Minibinder design against a Fulvivirga STAS/SEC14 domain-containing protein

An isoleucine on a largely hydrophobic helix sits at the centre of this site on a STAS/SEC14 domain-containing protein from Fulvivirga. The starting binder, 92 residues long, faces it with its third and fourth helices. All structures and binding outcomes here come from computation, not measurement.

Target: MDKKVNCYYDQEKGIFYKKLSGDIYLGDLITSWESIIHAKLFPDHTKQFIIDYREARLRVDPDRVKDIANIYKERNHIFSKAKVALIMQKPEQVIMPILVNEEQCGVEFKPFYTEEAAVEWLNR

Starting binder: QQRILRELLDLALKGEPSEEVEPEIEEVIREYLREYGGSTREVYDFLVEFANALEAKAEKQGEDLDAEELSRIMARIARAFIRVYRAFRRRR

Predicted structure:
Amino acid sequence: MDKKVNCYYDQEKGIFYKKLSGDIYLGDLITSWESIIHAKLFPDHTKQFIIDYREARLRVDPDRVKDIANIYKERNHIFSKAKVALIMQKPEQVIMPILVNEEQCGVEFKPFYTEEAAVEWLNR
Amino acid sequence: QQRILRELLDLALKGEPSEEVEPEIEEVIREYLREYGGSTREVYDFLVEFANALEAKAEKQGEDLDAEELSRIMARIARAFIRVYRAFRRRR
């Protein structure tokens, strides 16, 4: 995994954590998930995910929103009915997750400002 | 576009969501879409402009509107925009 992406699985909470840093392009999103899944870094039944964007800047054109959603649609056997909490720092960062969520890819995306709020939402 | 932006900003900063405020926000969004017809890119650009204006207003006021509050406001407006936008597209 290159230094843009760091991840680990929390067995106690059943949550997979993915932290992004720097400029993140569409290819980075695709490649990171491909690598994580190939390496089996979380159990097959995992449905709770946190993606931390606080040190990242998403560099994906809004016209490519469907391509982001397709990452999850194409891996529906893994992500169906999953919840993905996104940890944000700036207000504008919520726009793309909201747009992706409207593509109805079988995954619920929701932005949060704190890790605590995200974990609370995942447990509902 | 600036009038609509200002009107949305004023409504968003009135405080918590309510049965009275949310319909007003949605009507302003409908006005935007009727006048501009909104592609995905145009809606995105408007929302970025709104986010920038929201941050600037909070900074100018010297207030304790922290990043969490601003993010909640932004998410609320973005979701309202998408809801109205989808209804607008179905009609077409």
């Amino acid at each position: 995994m290159d230094k843009k992406v760091n991840c680990y699985y929390d067995q106690e909470k059943g949550i997979f954590y993915k932290k992004l840093s720097g400029d993140i392009y569409l290819g980075d999103l695709i490649t990171s998930w491909e690598s994580i899944i190939h390496a089996k870094l979380f159990p097959d039944h995992t449905k709770q995910f946190i993606i931390d964007y606080r040190e990242a800047r998403l560099r994906v054109d809004p016209d490519r929103v469907k391509d982001i959603a397709n990452i999850y649609k194409e891996r529906n056997h893994i992500f169906s009915k999953a919840k993905v909490a996104l940890i944000m720092q700036k207000p504008e960062q919520v726009i793309m997750p909201i747009l992706v969520n409207e593509e109805q890819c079988g995954v619920e995306f929701k932005p949060f400002y704190t890790e605590e709020a995200a974990v609370e939402w995942l447990n509902r | 576009q600036q009038r609509i932006l200002r009107e949305l900003l004023d409504l968003a900063l009135k405080g918590e969501p309510s049965e009275e405020v949310e319909p007003e926000i949605e009507e302003v969004i409908r006005e935007y879409l009727r006048e501009y017809g909104g592609s995905t890119r145009e809606v995105y650009d408007f929302l970025v402009e709104f986010a920038n204006a929201l941050e600037a207003k909070a900074e100018k006021q010297g207030e304790d509107l922290d990043a969490e509050e601003l993010s909640r406001i932004m998410a609320r407006i973005a979701r309202a925009f998408i809801r109205v936008y989808r209804a607008f597209r179905r009609r077409r």

Each candidate is made from, and compared with, the best design so far, called the reference. Edited residues belong to the binder, and the residues they touch belong to the target.

The first candidate changes Tyr44 to Trp. The tyrosine rests against the target's Pro62, Ile95 and Met96. With Trp in place, the binder is predicted to underperform the reference. No reliable pose emerges, so it is only an inference that the larger ring fits poorly here.

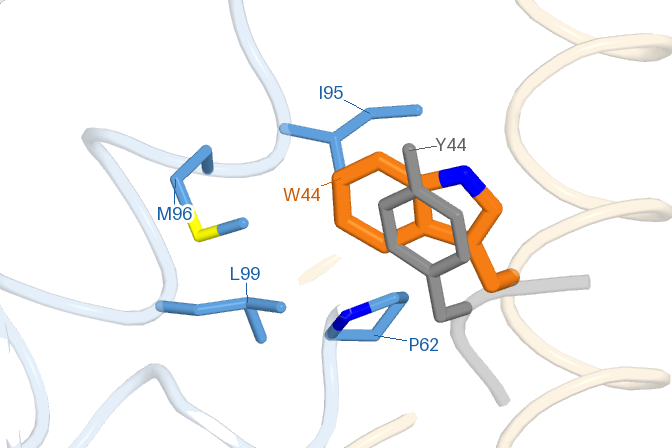
Tyr44 to Trp beside Pro62, Ile95, Met96 and Leu99, with the old side chain gray, the new one orange and target residues blue. Only one of the repeated predictions is pictured each time, with dashes for its possible hydrogen bonds; the description keeps to bonds found in a majority of the models.

Ala67 to Phe enlarges a residue that touches Tyr113. Following this edit, the target is expected to be bound about as well as before. The ring also reaches Met88 through Pro91, but the binder's Glu55 leaves Pro91, which may offset the gain.

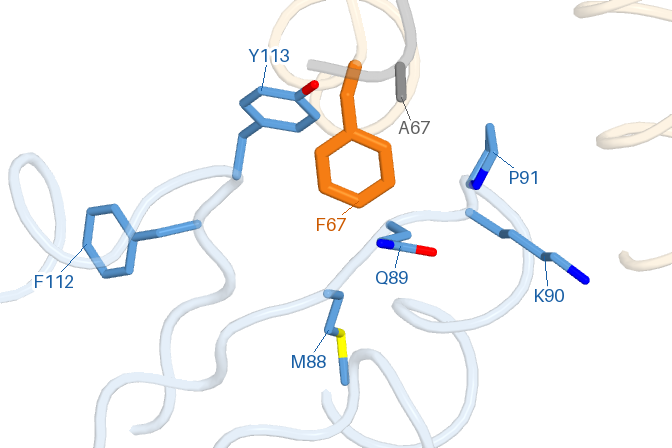
Ala67 to Phe near target residues Met88 through Pro91, Phe112 and Tyr113.

Lys60 to Glu reverses a charge that has no lasting contact with the target. This variant is modelled as binding about the same. The glutamate makes no steady contact either, which probably explains the indifference.

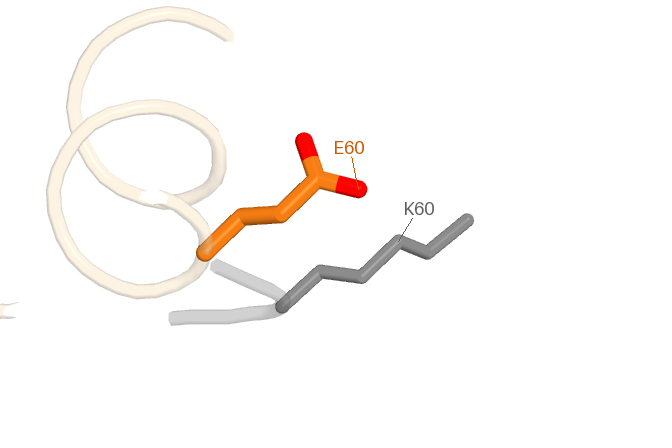
Lys60 to Glu, with no target residue close enough to draw.

The next candidate combines Ala67 to Ile, Leu70 to Phe and Met74 to Leu. Ala67 touches Tyr113, Leu70 grazes Pro91, and Met74 lies against Pro91, Val94 and Ile95. The predicted outlook is neutral. Ile67 adds Val94, Pro111 and Phe112, Phe70 settles on Pro91, and the binder's Glu68 pairs with Lys110. However, Leu74 only skims the target and packing on Ile98 and Leu99 is lost, so gains and losses may cancel.

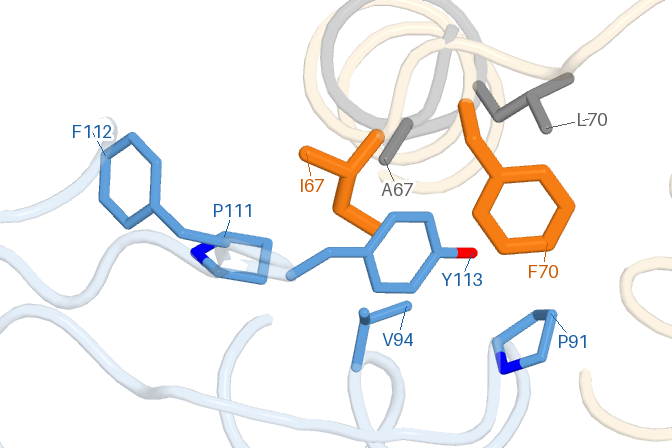
Ala67 to Ile and Leu70 to Phe near Pro91, Val94 and Pro111 through Tyr113, with the old binder laid onto the new pose.

Leu70 to Met alters the residue that grazes Pro91. With Met in place, the binder appears to match the reference in predicted binding. Methionine sits more firmly on Pro91, but the binder's Glu55 now approaches the target's Glu92, a possible repulsion.

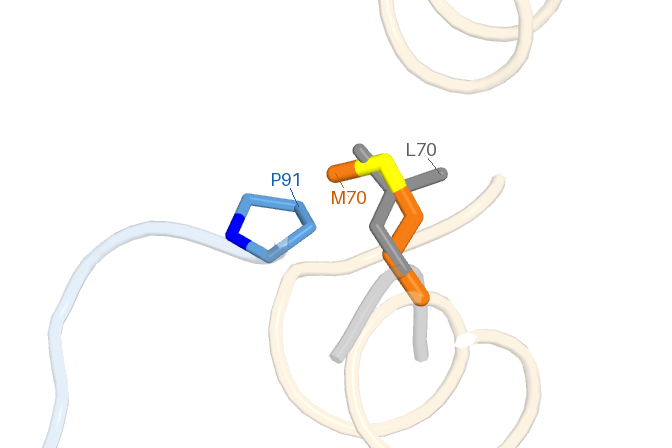
Leu70 to Met beside the target's Pro91.

Arg41 to Gly comes with Glu68 to Asp. Arg41 forms a salt bridge with Asp61, and Glu68 leans on Tyr113. After these edits, the target is expected to be bound less well, and the pose is uncertain. Glycine cannot form the bridge and tends to loosen helices, though the shorter Asp68 may share the blame.

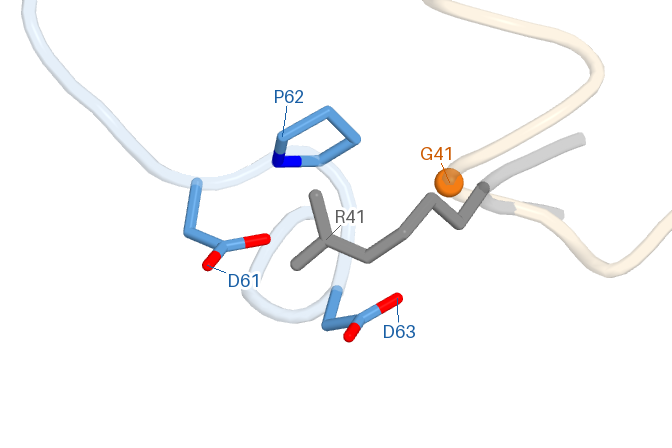
Arg41 to Gly near the target's Asp61, Pro62 and Asp63.

Another candidate carries Thr40 to Met, Leu47 to Tyr and Glu68 to Met. The original residues brush Pro62, press on Ile95 and touch Tyr113, respectively. This variant is computed to bind worse and has no dependable pose. Tyrosine might crowd Ile95, but the edits cannot be judged separately.

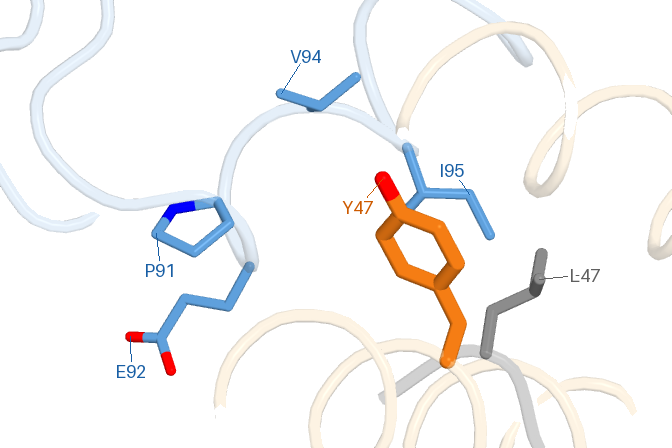
Leu47 to Tyr near the target's Pro91, Glu92, Val94 and Ile95.

Ala67 to Phe is next paired with Arg79 to Lys. The alanine touches Tyr113, while the arginine just reaches Ile98. The computed outlook is little change. Phe67 spreads over Met88, Val94 and Pro111 through Tyr113, Lys79 grazes Glu102, and the binder's Asn52 hydrogen-bonds to Glu92. Why these contacts bring no gain is unclear.

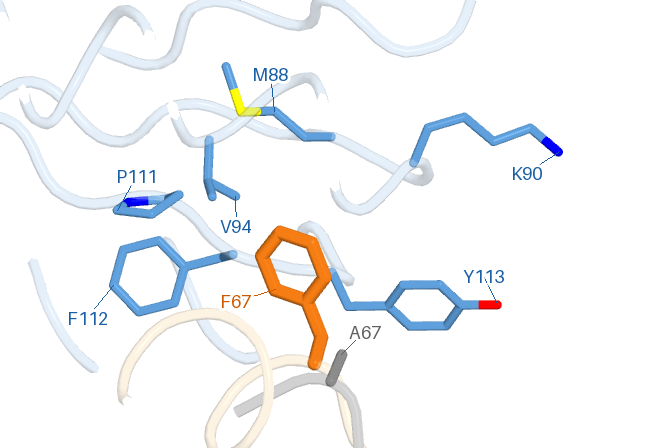
Ala67 to Phe near Met88, Val94 and Pro111 through Tyr113, with the old binder laid onto the new pose.

Arg41 to Ile, Glu55 to Leu and Ile82 to Val replace the residues that pair with Asp61, touch Pro91, and cover Leu99 and Glu102. With these in place, the binder is predicted to fall far short of the reference. There is no trustworthy pose, but losing the salt bridge and shortening residue 82 are plausible costs.

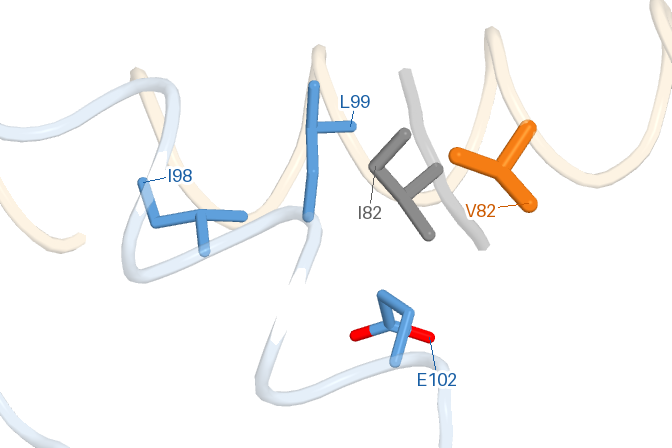
Ile82 to Val beside the target's Ile98, Leu99 and Glu102.

Leu47 to Pro is combined with Leu70 to Ala and Ser71 to Val. Leu47 rests on Ile95, the other two skim Pro91, and Ser71 also skims Val94. Following these edits, the target is expected to be bound far worse. No convincing pose forms. Proline lacks the backbone hydrogen a helix needs, making it the likeliest culprit.

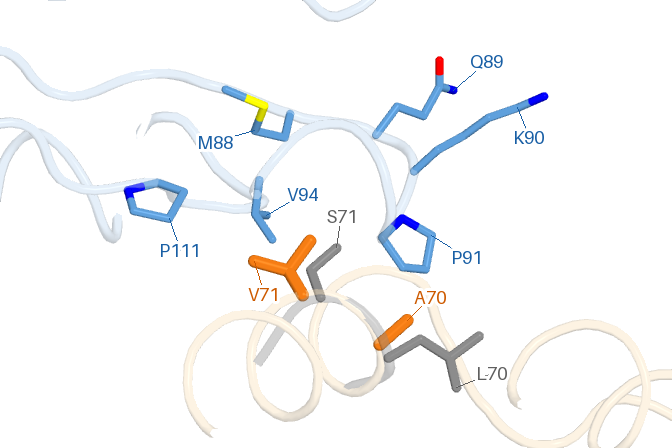
Ser71 to Val and Leu70 to Ala near Met88 through Pro91, Val94 and Pro111, with the variant laid onto the earlier pose.

Thr40 to Met and Ala67 to Phe alter a faint contact with Pro62 and a small one with Tyr113. This variant is predicted to bind better and becomes the reference. Met40 lies on Pro62 and Leu99, and Phe67 covers Val94 and Pro111 through Tyr113. The binder's Asn52 hydrogen-bonds to Glu92, while its Ile82 leaves Glu102. Since Phe67 alone is neutral, Met40's hydrophobic reach probably matters, though it may need Phe67 alongside.

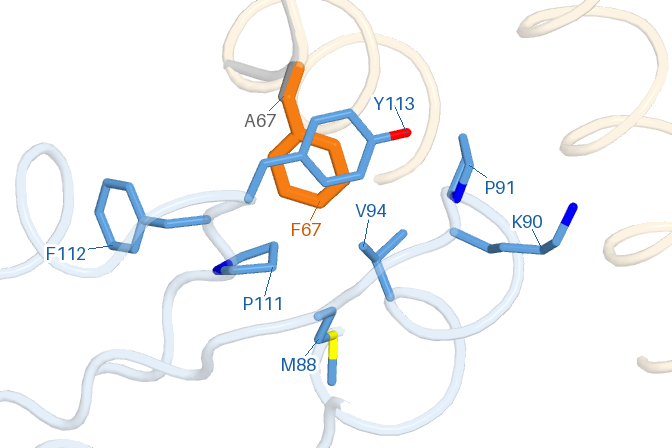
Ala67 to Phe near Met88, Val94 and Pro111 through Tyr113, with the old binder laid onto the new pose.

The following candidate has Tyr44 to Arg, Asn52 to Leu and Arg79 to His. In the reference, Tyr44 covers Pro62 and Ile95, Asn52 bonds to Glu92, and Arg79 forms a salt bridge with Glu102. The predicted outlook is strongly negative. Arg44 trades Ile95 for Leu99, Leu52 hardly reaches Glu92, and His79 keeps only a hydrogen bond to Glu102. Placing a charge on a hydrophobic patch and weakening polar pairs may both hurt.

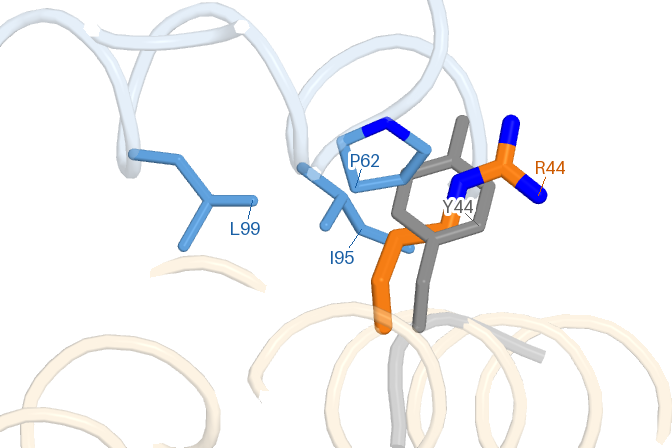
Tyr44 to Arg beside the target's Pro62, Ile95 and Leu99.

Ala78 to Ile enlarges a residue that scarcely reaches Ile98. With Ile in place, the binder is predicted to outbind the reference, and the edit is kept. Ile78 nestles against Ile95, Ile98 and Leu99, and the binder's Ile82 regains Glu102. Filling this hydrophobic gap apparently outweighs the contacts that the binder's Ala51 and Asn52 lose with Glu92.

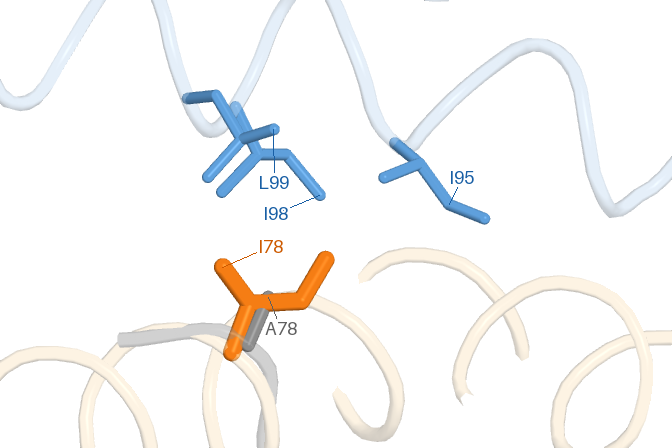
Ala78 to Ile beside the target's Ile95, Ile98 and Leu99.

Leu47 to Ile, Phe67 to Tyr and Arg79 to Phe change residues touching Ile95, the patch of Val94 and Pro111 through Tyr113, and Glu102, respectively. After these edits, the target is expected to be bound much less well. Ile47 keeps Ile95, but Tyr67 retains only Tyr113, perhaps because its hydroxyl suits the patch poorly. Phe79 touches Ile98 and Glu102 but cannot form a salt bridge. The binder's Arg86 takes over that pairing, while its Glu68 loses Lys110.

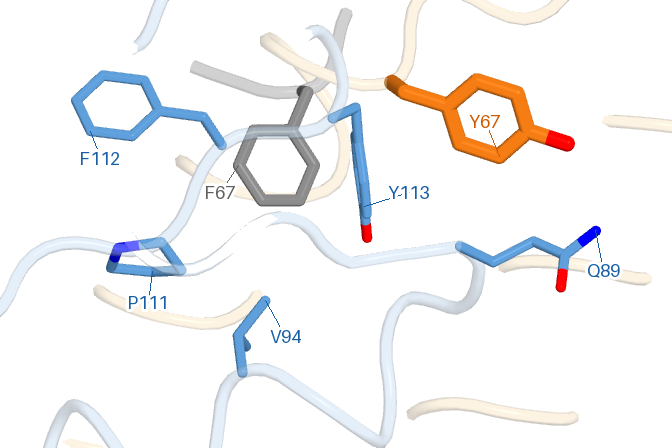
Phe67 to Tyr near the target's Gln89, Val94 and Pro111 through Tyr113.

Tyr44 to Thr comes with Ala75 to Met. The tyrosine spans Pro62, Ile95 and Met96, and the alanine touches Ile98. This variant is modelled as binding far worse. Met75 still touches Ile98, but Thr44 keeps only Pro62, and the binder's Val48 loses Ile95. Uncovering Ile95 and Met96 is the likely cost.

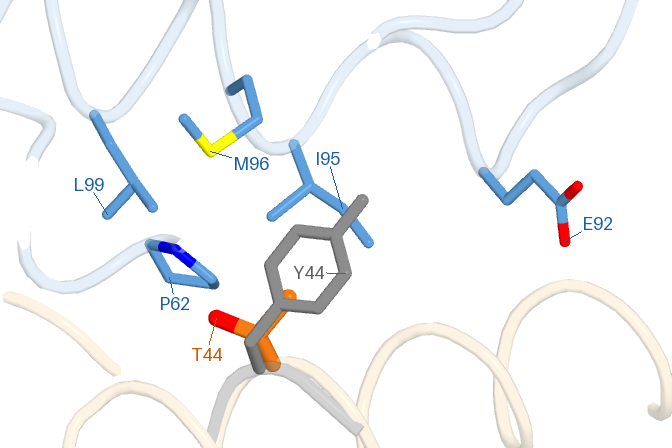
Tyr44 to Thr near the target's Pro62, Glu92, Ile95, Met96 and Leu99.

Ala75 to Lys, Ile82 to Leu and Val84 to Ala are made together. Ala75 touches Ile98, Ile82 touches Glu102, and Val84 has no steady partner. The predicted outlook is positive, and all three edits are kept. Lys75 stays on Ile98, Leu82 adds Leu99, and Ala84 remains out of contact. Better cover of Leu99 could explain the gain, although no edit is tested alone.

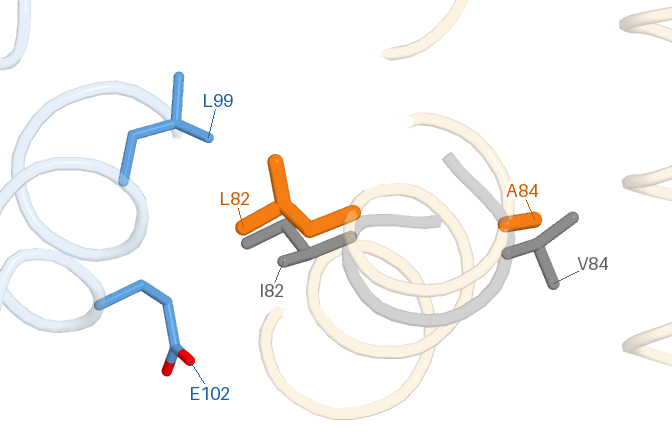
Ile82 to Leu and Val84 to Ala, with the target's Leu99 and Glu102.

This design is the best overall, with a confidently modelled interface and far better predicted binding than the start. It carries Met40, Phe67, Lys75, Ile78, Leu82 and Ala84.

Final binder: QQRILRELLDLALKGEPSEEVEPEIEEVIREYLREYGGSMREVYDFLVEFANALEAKAEKQGEDLDFEELSRIMKRIIRAFLRAYRAFRRRR

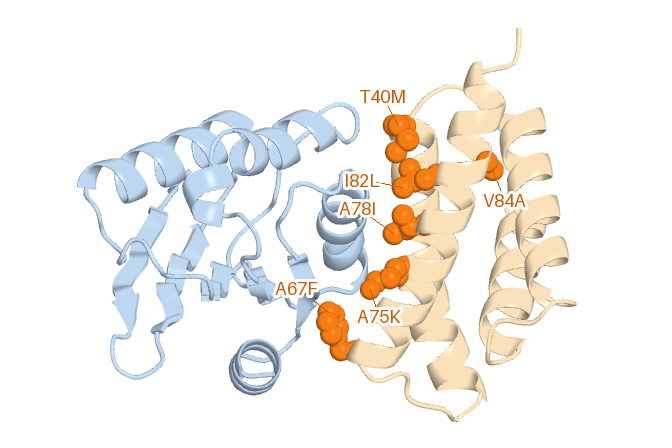
The final complex, with the target pale blue, the binder pale orange and the changed side chains as orange spheres.

The predictions favor hydrophobic cover of the target's Val94, Ile95, Ile98 and Leu99. On the binder's third helix, that means Tyr44 spanning Pro62, Ile95 and Met96, Leu47 and Val48 on Ile95, and a long Met40 reaching Leu99. On the fourth, it means aliphatic bulk at position 78, the clearest single gain, flanked by Met74 and Leu82. Phe67 covers Val94 and Pro111 through Tyr113, but shows no benefit alone. At the edges, the favored design pairs its Glu68 with the target's Lys110 and its Arg79 with Glu102.

The predictions disfavor Trp at binder position 44. On the weaker evidence of combined edits, they also argue against Arg or Thr there, replacing Arg41 or Leu47, Tyr at 67, losing the positive charge at 79, and proline within a contact helix.